The surface this binder covers is a stretch of β-sheet and its flanking loops on a DUF402 domain-containing protein from Bacillota. The binder is a helical, 67-residue minibinder that starts out with its first helix lying across those strands.

Target sequence: MKEKIKVNRNCVNAKIQAHILSEPEMRKIGFTDHAKDNWYFCRMLRFPKKKLYRDFDVSFSVTIPKNRDDIRIDVLDEAFLQPYDYQRILSDHPDHETALIVQEQVEKWMTYLQEGGVLSGHIRGEYI

Starting binder: SMSEEEAKNLYWELINIFKDAKDLEELKKEVKKNPKLIKEIKEAKEILKGTRMGKIVELMLKFFLSN

Computed backbone of the complex, before any changes:
């Protein structure tokens, strides 16, 4: 069974590790720490084509506590402010169009963060 | 000036900050000490005006500026 990305505040993924860089480097990558205990990376996911009566909005967030070895990754449905569990959807329906787009963008941001040196470990192909 | 995308990203950071807060009064004090953040929240409120996100940002701003 493949491990899933946790969507609660204190999740730890054994295959992903967070590395806090210098403050200027974290900010250059796009992290903010407006509440000083955590580094936040928050992005609204973008859908290349709109087919619905209104936009479907999902956010991707990475939270890194400054004072402990932890990471939280959240994928949230804006309309309900609750987890959008794209991995479960794809487990049941591998061709689900919206969940595939969410997966692609989450993997894009996870790759960006890995290339920036903030994340390490297995960030593709082993989630689910 | 802040873009709509940047305003939405700030909105989600604020949502997560409230989720993580253990003491909302301490959060308020911390945010009050950060006039740059207050300015950004005000800007995001105007950019998102007329939307559900904008109404929520306005409520957060009122909380941060209260007593």
């Amino acid at each position: 069974m493949k491990e899933k990305i946790k969507v609660n505040r204190n999740c730890v993924n054994a295959k992903i590790q967070a590395h806090i860089l210098s403050e200027p480097e974290m900010r250059k990558i796009g992290f903010t720490d407006h509440a000083k205990d955590n580094w936040y990376f928050c992005r609204m996911l973008r859908f290349p084509k709109k087919k619905l009566y209104r936009d479907f909005d999902v956010s991707f967030s990475v939270t890194i506590p400054k004072n402990r070895d932890d990471i939280r990754i959240d994928v949230l449905d804006e309309a309900f402010l609750q987890p959008y569990d794209y991995q479960r959807i794809l487990s049941d329906h591998p061709d689900h169009e919206t969940a595939l787009i969410v997966q692609e963008q989450v993997e894009k941001w996870m790759t960006y963060l890995q290339e920036g040196g903030v994340l390490s470990g297995h960030i593709r192909g082993e989630y689910i | 000036s802040m873009s709509e995308e940047e305003a939405k990203n700030l909105y989600w950071e604020l949502i997560n900050i409230f989720k993580d807060a253990k003491d909302l009064e301490e959060l308020k004090k911390e945010v009050k000490k950060n006039p740059k953040l207050i300015k950004e929240i005000k800007e995001a409120k105007e950019i998102l005006k007329g939307t559900r996100m904008g109404k929520i940002v306005e409520l957060m701003l009122k909380f941060f500026l209260s007593n």

Every structure and outcome here is computed, so each verdict reflects how a predicted interface is rated and none comes from an experiment. Each mutant is made from, and compared with, the parent, meaning the best design up to that point.

## Mutant 1: K8R

Binder K8, on helix 1, rests against target M44. Arginine is predicted to be tolerated, ranking about level, and the parent is kept. R8 touches the same methionine, suggesting that either long side chain can supply this contact.

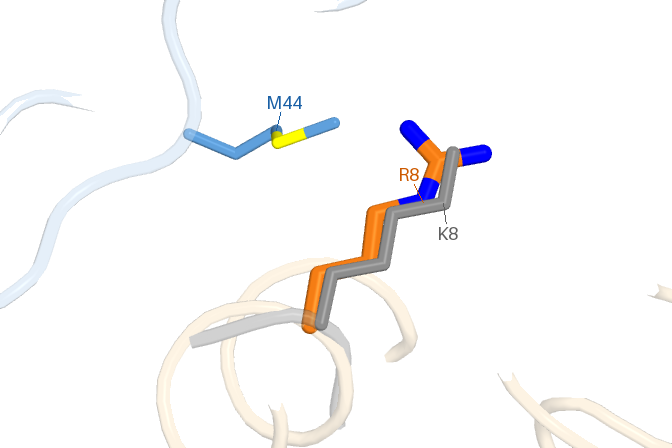
K8R beside target M44, with the old side chain in gray, the new one in orange and the target in blue. Here and below, any dashes link polar atoms that lie close in one sampled model; the text counts only contacts that most of the models share.

## Mutant 2: F64L

Binder F64 sits on helix 4 and has no consistent contact with the target. With leucine the ranking hardly moves, so F64 stays. L64 does not engage the target either, which probably explains the indifference.

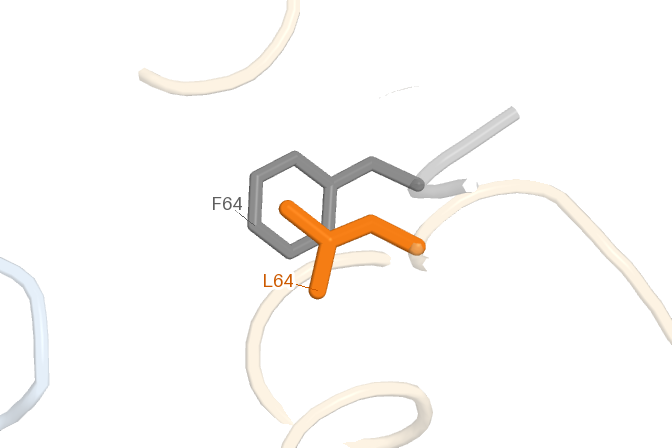
F64L, with no target residue near enough to draw.

## Mutant 3: D20E

On helix 1, binder D20 hydrogen-bonds to target N38 and Y40, leans on that tyrosine and forms a salt bridge with target R72. Glutamate is predicted to be tolerated but does not displace the parent. E20 keeps only the salt bridge, hinting that negative charge matters more here than the exact hydrogen bonds.

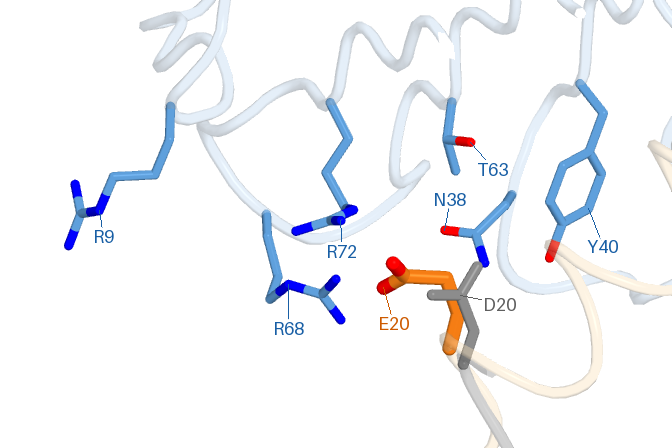
D20E among target R9, N38, Y40 and R72.

## Mutant 4: E13I

Binder E13, in the middle of helix 1, hydrogen-bonds to target loop residues T32 and H34 and lies against H34 and Y40. The isoleucine mutant ranks far worse and is dropped. It cannot be placed reliably on the target, so there are no new contacts to read. Plausibly a β-branched, nonpolar side chain fits poorly at this polar spot.

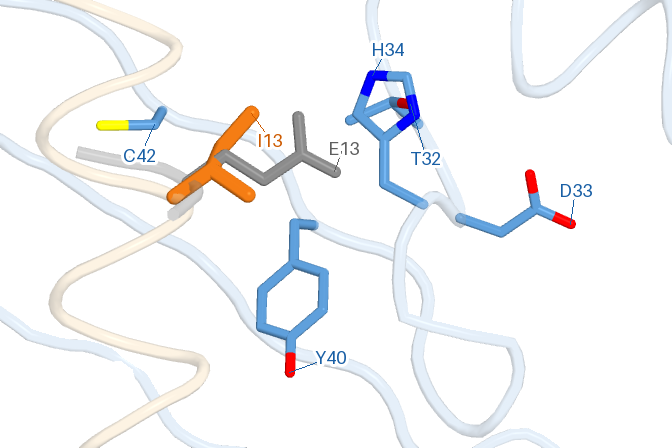
E13I with target T32, H34 and Y40.

## Mutant 5: E13M

Methionine now replaces the same glutamate, the partner of target T32, H34 and Y40. This is predicted to impair binding, and E13 stays. M13 touches target H34, Y40 and C42, while binder Y11 and I15 pick up target E78 and L81, respectively. A flexible side chain apparently preserves the packing without making up for the lost hydrogen bonds.

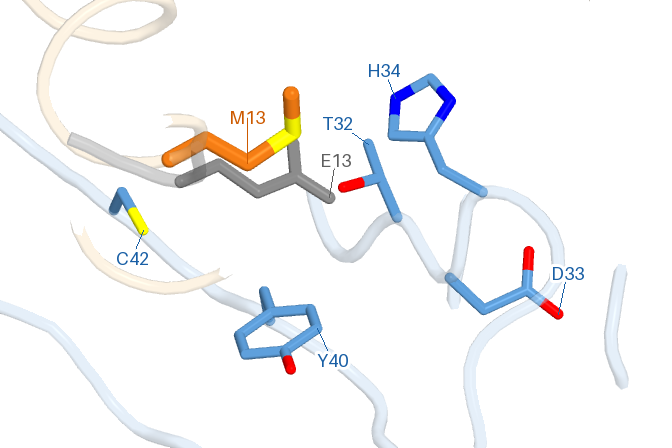
E13M with target T32, H34, Y40 and C42.

## Mutant 6: I17W

Binder I17, one helical turn further on, nestles against target H34, A35 and Y40. Tryptophan is predicted to be severely damaging and is not kept. No dependable bound arrangement emerges. The likely problem is size, since an indole needs much more room than isoleucine between the helix and the target loop.

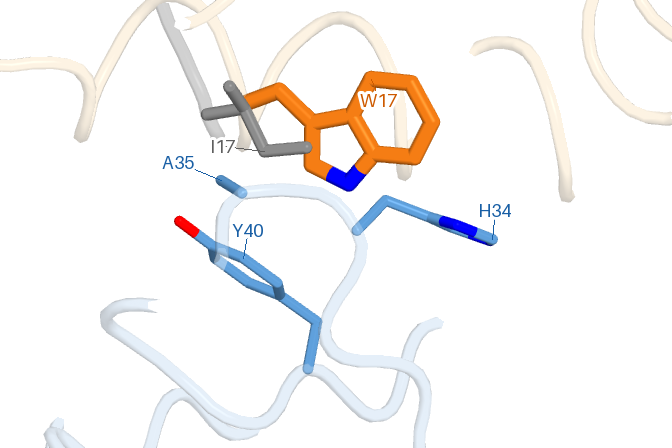
I17W next to target H34, A35 and Y40.

## Mutant 7: E30S

From helix 2, binder E30 touches target A35 and K36. Serine leaves predicted binding essentially unchanged, and the parent stands. The shorter S30 only grazes those residues, so this peripheral contact seems to contribute little.

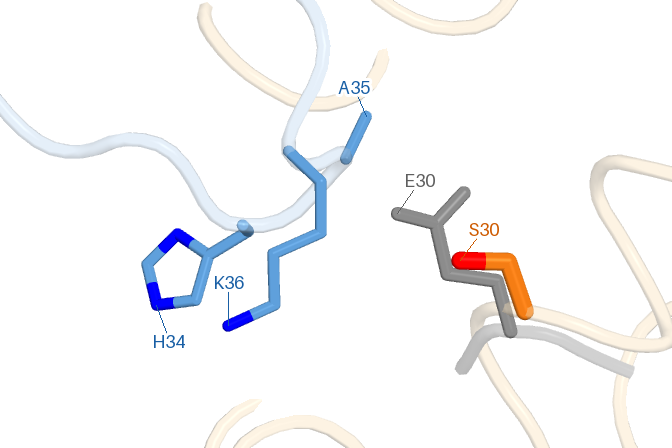
E30S near target H34, A35 and K36.

## Mutant 8: K19D

Binder K19, on helix 1, forms a salt bridge with target D74 but also sits near the positive charge of target R72. Aspartate is predicted to improve binding, and this mutant becomes the parent.

D19 pairs with target R9, touches target V7 and hydrogen-bonds to its backbone. Elsewhere, binder Y11 meets target E78, binder I15 meets target I5, and binder F18 meets target M1. Reversing the charge may relieve repulsion and help the target's N-terminal segment settle against the helix.

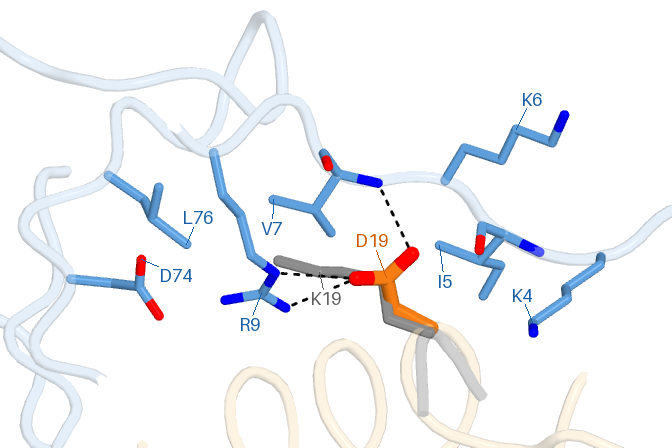
K19D with target I5, V7, R9 and D74.

## Mutant 9: N16F

In this parent, binder N16 on helix 1 hydrogen-bonds to target R9 and S61 and touches Y40. The phenylalanine mutant is predicted to bind more tightly and takes over as parent.

The ring contacts target R9, Y40, C42, S61, D74 and L76. Nearby, binder W12 gains target C42, binder I15 gains target L81, and binder E13 adds a hydrogen bond to the backbone of target H34. Covering this partly nonpolar patch of sheet is probably worth more than the asparagine's hydrogen bonds.

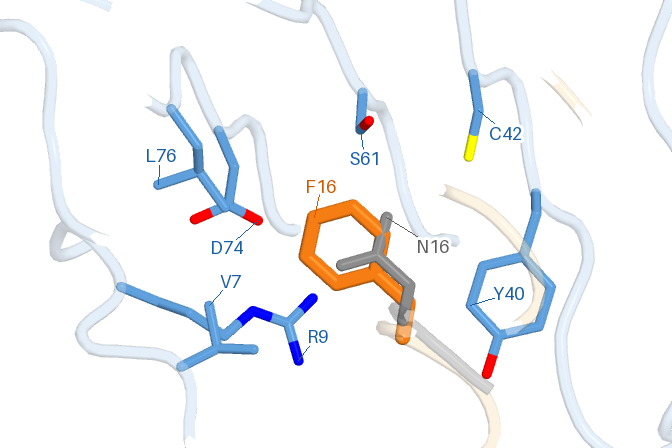
N16F amid target R9, Y40, C42, S61, D74 and L76.

## Mutant 10: E13A

Binder E13 now hydrogen-bonds to target T32 and to both the side chain and backbone of H34, while still resting on target Y40. Cutting it back to alanine is predicted to impair binding sharply, so the parent is retained. The mutant has no trustworthy placement on the target. Presumably a methyl group supplies neither the hydrogen bonds nor the reach for packing.

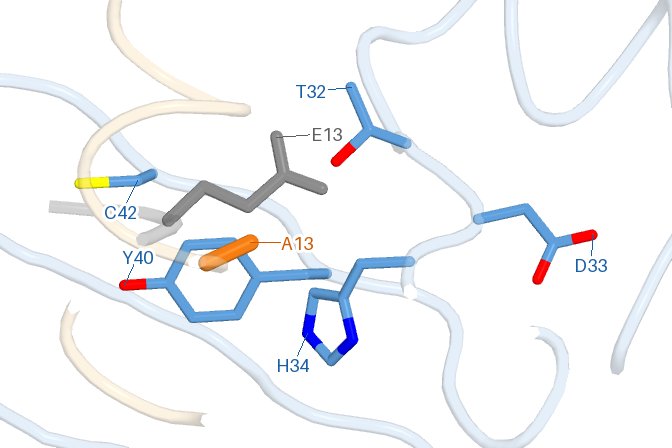
E13A beside target T32, H34 and Y40.

## Mutant 11: D20N

Binder D20 currently makes salt bridges with target R9 and R72 and hydrogen bonds with target N38 and Y40. Asparagine ranks worse and is discarded. N20 hydrogen-bonds to target R9 and Y40, but a neutral amide cannot form salt bridges. Since glutamate is tolerated in the earlier parent, charge looks like the useful property beside these arginines.

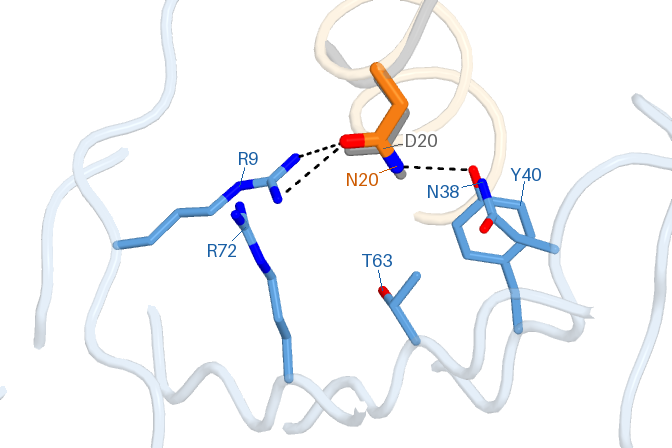
D20N with target R9, N38, Y40 and R72.

## Mutant 12: W12L

Binder W12, on helix 1, spreads over target C42, M44, S59, L76, E78 and L81. Leucine is predicted to be advantageous and joins K19D and N16F in the parent.

L12 contacts target C42, R43, M44, S59 and E78. Binder E13 gains packing with target T32, and binder I17 with target H34, while binder K8 loses target M44 and binder N9 loses target C42 and its hydrogen bond to the M44 backbone. The contacts alone do not explain the gain, though a smaller side chain may let the helix seat better with F16 one turn away.

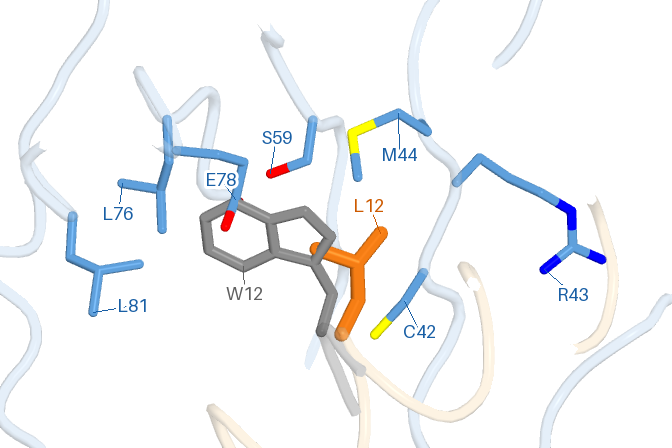
W12L among target C42, R43, M44, S59 and E78.

## Mutant 13: N9Y

Binder N9, early in helix 1, now touches just target R43. With tyrosine the design is predicted to bind more weakly, so N9 stays.

Y9 still meets target R43, and binder K8 regains target M44. However, binder L12 loses target E78, binder F18 loses target I5, and binder D19 loses its hydrogen bond to target V7. Changes this far along the helix suggest that the bulky ring shifts its seating.

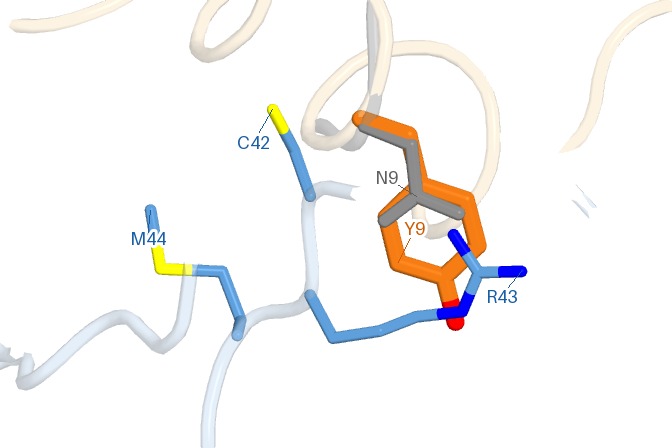
N9Y alongside target C42, R43 and M44.

## Mutant 14: E13S

Here binder E13 lies against target T32, H34 and Y40 and hydrogen-bonds to the threonine and histidine. Serine is predicted to be damaging and is not carried forward.

S13 keeps only a hydrogen bond to target H34. Binder I17, L24 and E40 lose their respective links to target A35, K4 and H34, although binder D20 gains packing with target Y40. Serine retains some hydrogen bonding and methionine some packing, which may be why each suffers less against its parent than alanine or isoleucine does.

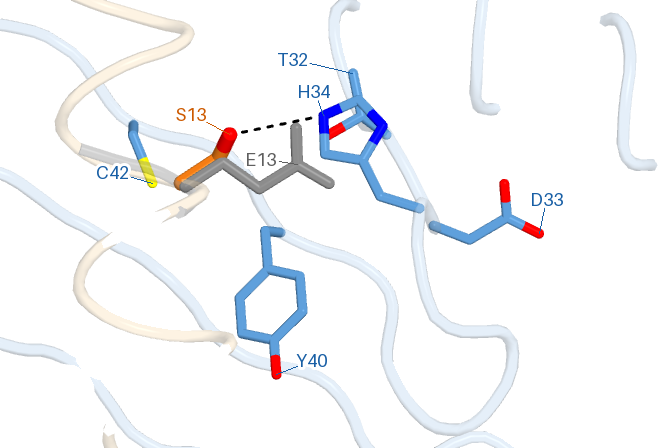
E13S near target T32, H34 and Y40.

## Mutant 15: I17F

Binder I17 still sits against target H34, A35 and Y40. The phenylalanine mutant ranks worse, leaving the parent in place.

F17 touches the same residues, but binder E13 loses its packing with target T32 and its hydrogen bond to the H34 backbone. Added contacts from binder K8 to target M44, and from binder E30 to target A35 and K36, evidently do not compensate. The ring may crowd the loop, consistent with the larger penalty for tryptophan.

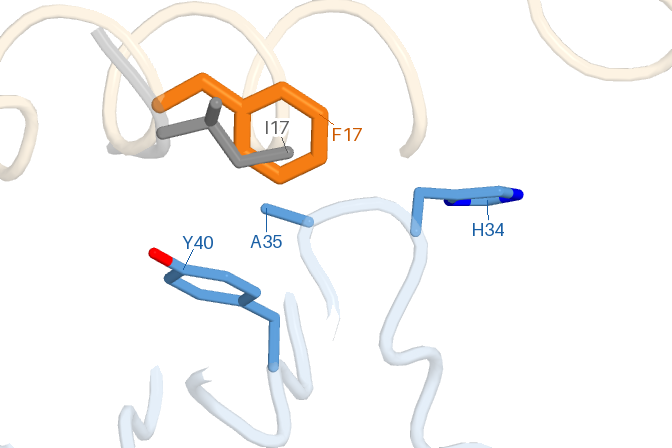
I17F beside target H34, A35 and Y40.

## Mutant 16: D19K

Binder D19 touches target K6 and V7, hydrogen-bonds to the V7 backbone and pairs with target R9. Restoring lysine is predicted to be tolerated, with about the same rank, so the parent keeps D19.

K19 has no lasting target contact, binder I15 loses target I5, and binder F16 loses target R9 and C42. These losses do not explain a level result. Perhaps aspartate matters less once binder F16 and L12 are present, though neither one's part in that is isolated.

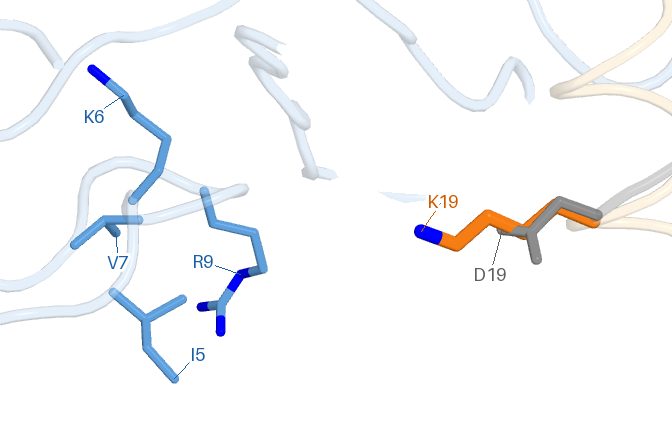
D19K with target I5, K6, V7 and R9.

## The resulting design

The best design carries W12L, N16F and K19D. It ranks far better than the start, and its interface is predicted with confidence.

Final binder: SMSEEEAKNLYLELIFIFDDAKDLEELKKEVKKNPKLIKEIKEAKEILKGTRMGKIVELMLKFFLSN

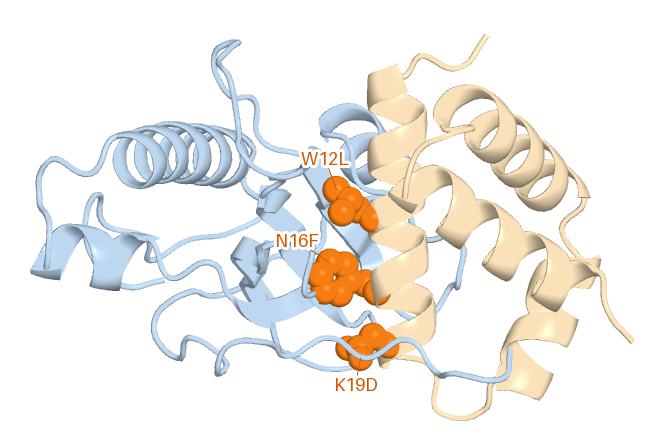
The whole final complex, with the target in pale blue, the binder in pale orange and side chains that differ from the start as orange spheres.

## What this target wants

The predictions favor an interface carried by binder helix 1, with leucine at position 12 and phenylalanine at 16 covering the target's sheet. Binder position 13 does best with glutamate, which combines hydrogen bonds and packing around target T32, H34 and Y40. Beside it, binder position 17 favors a compact aliphatic residue, isoleucine, over the aromatics tried.

An acidic side chain is preferred at binder position 20, near target R9 and R72. Aspartate at binder position 19 is predicted to help the starting design but appears dispensable in the final one. Binder positions 8, 30 and 64 accept the substitutions tried.

On the binder, the predictions argue against shortening E13 or making it nonpolar, neutralizing D20, and placing large rings at positions 9 or 17.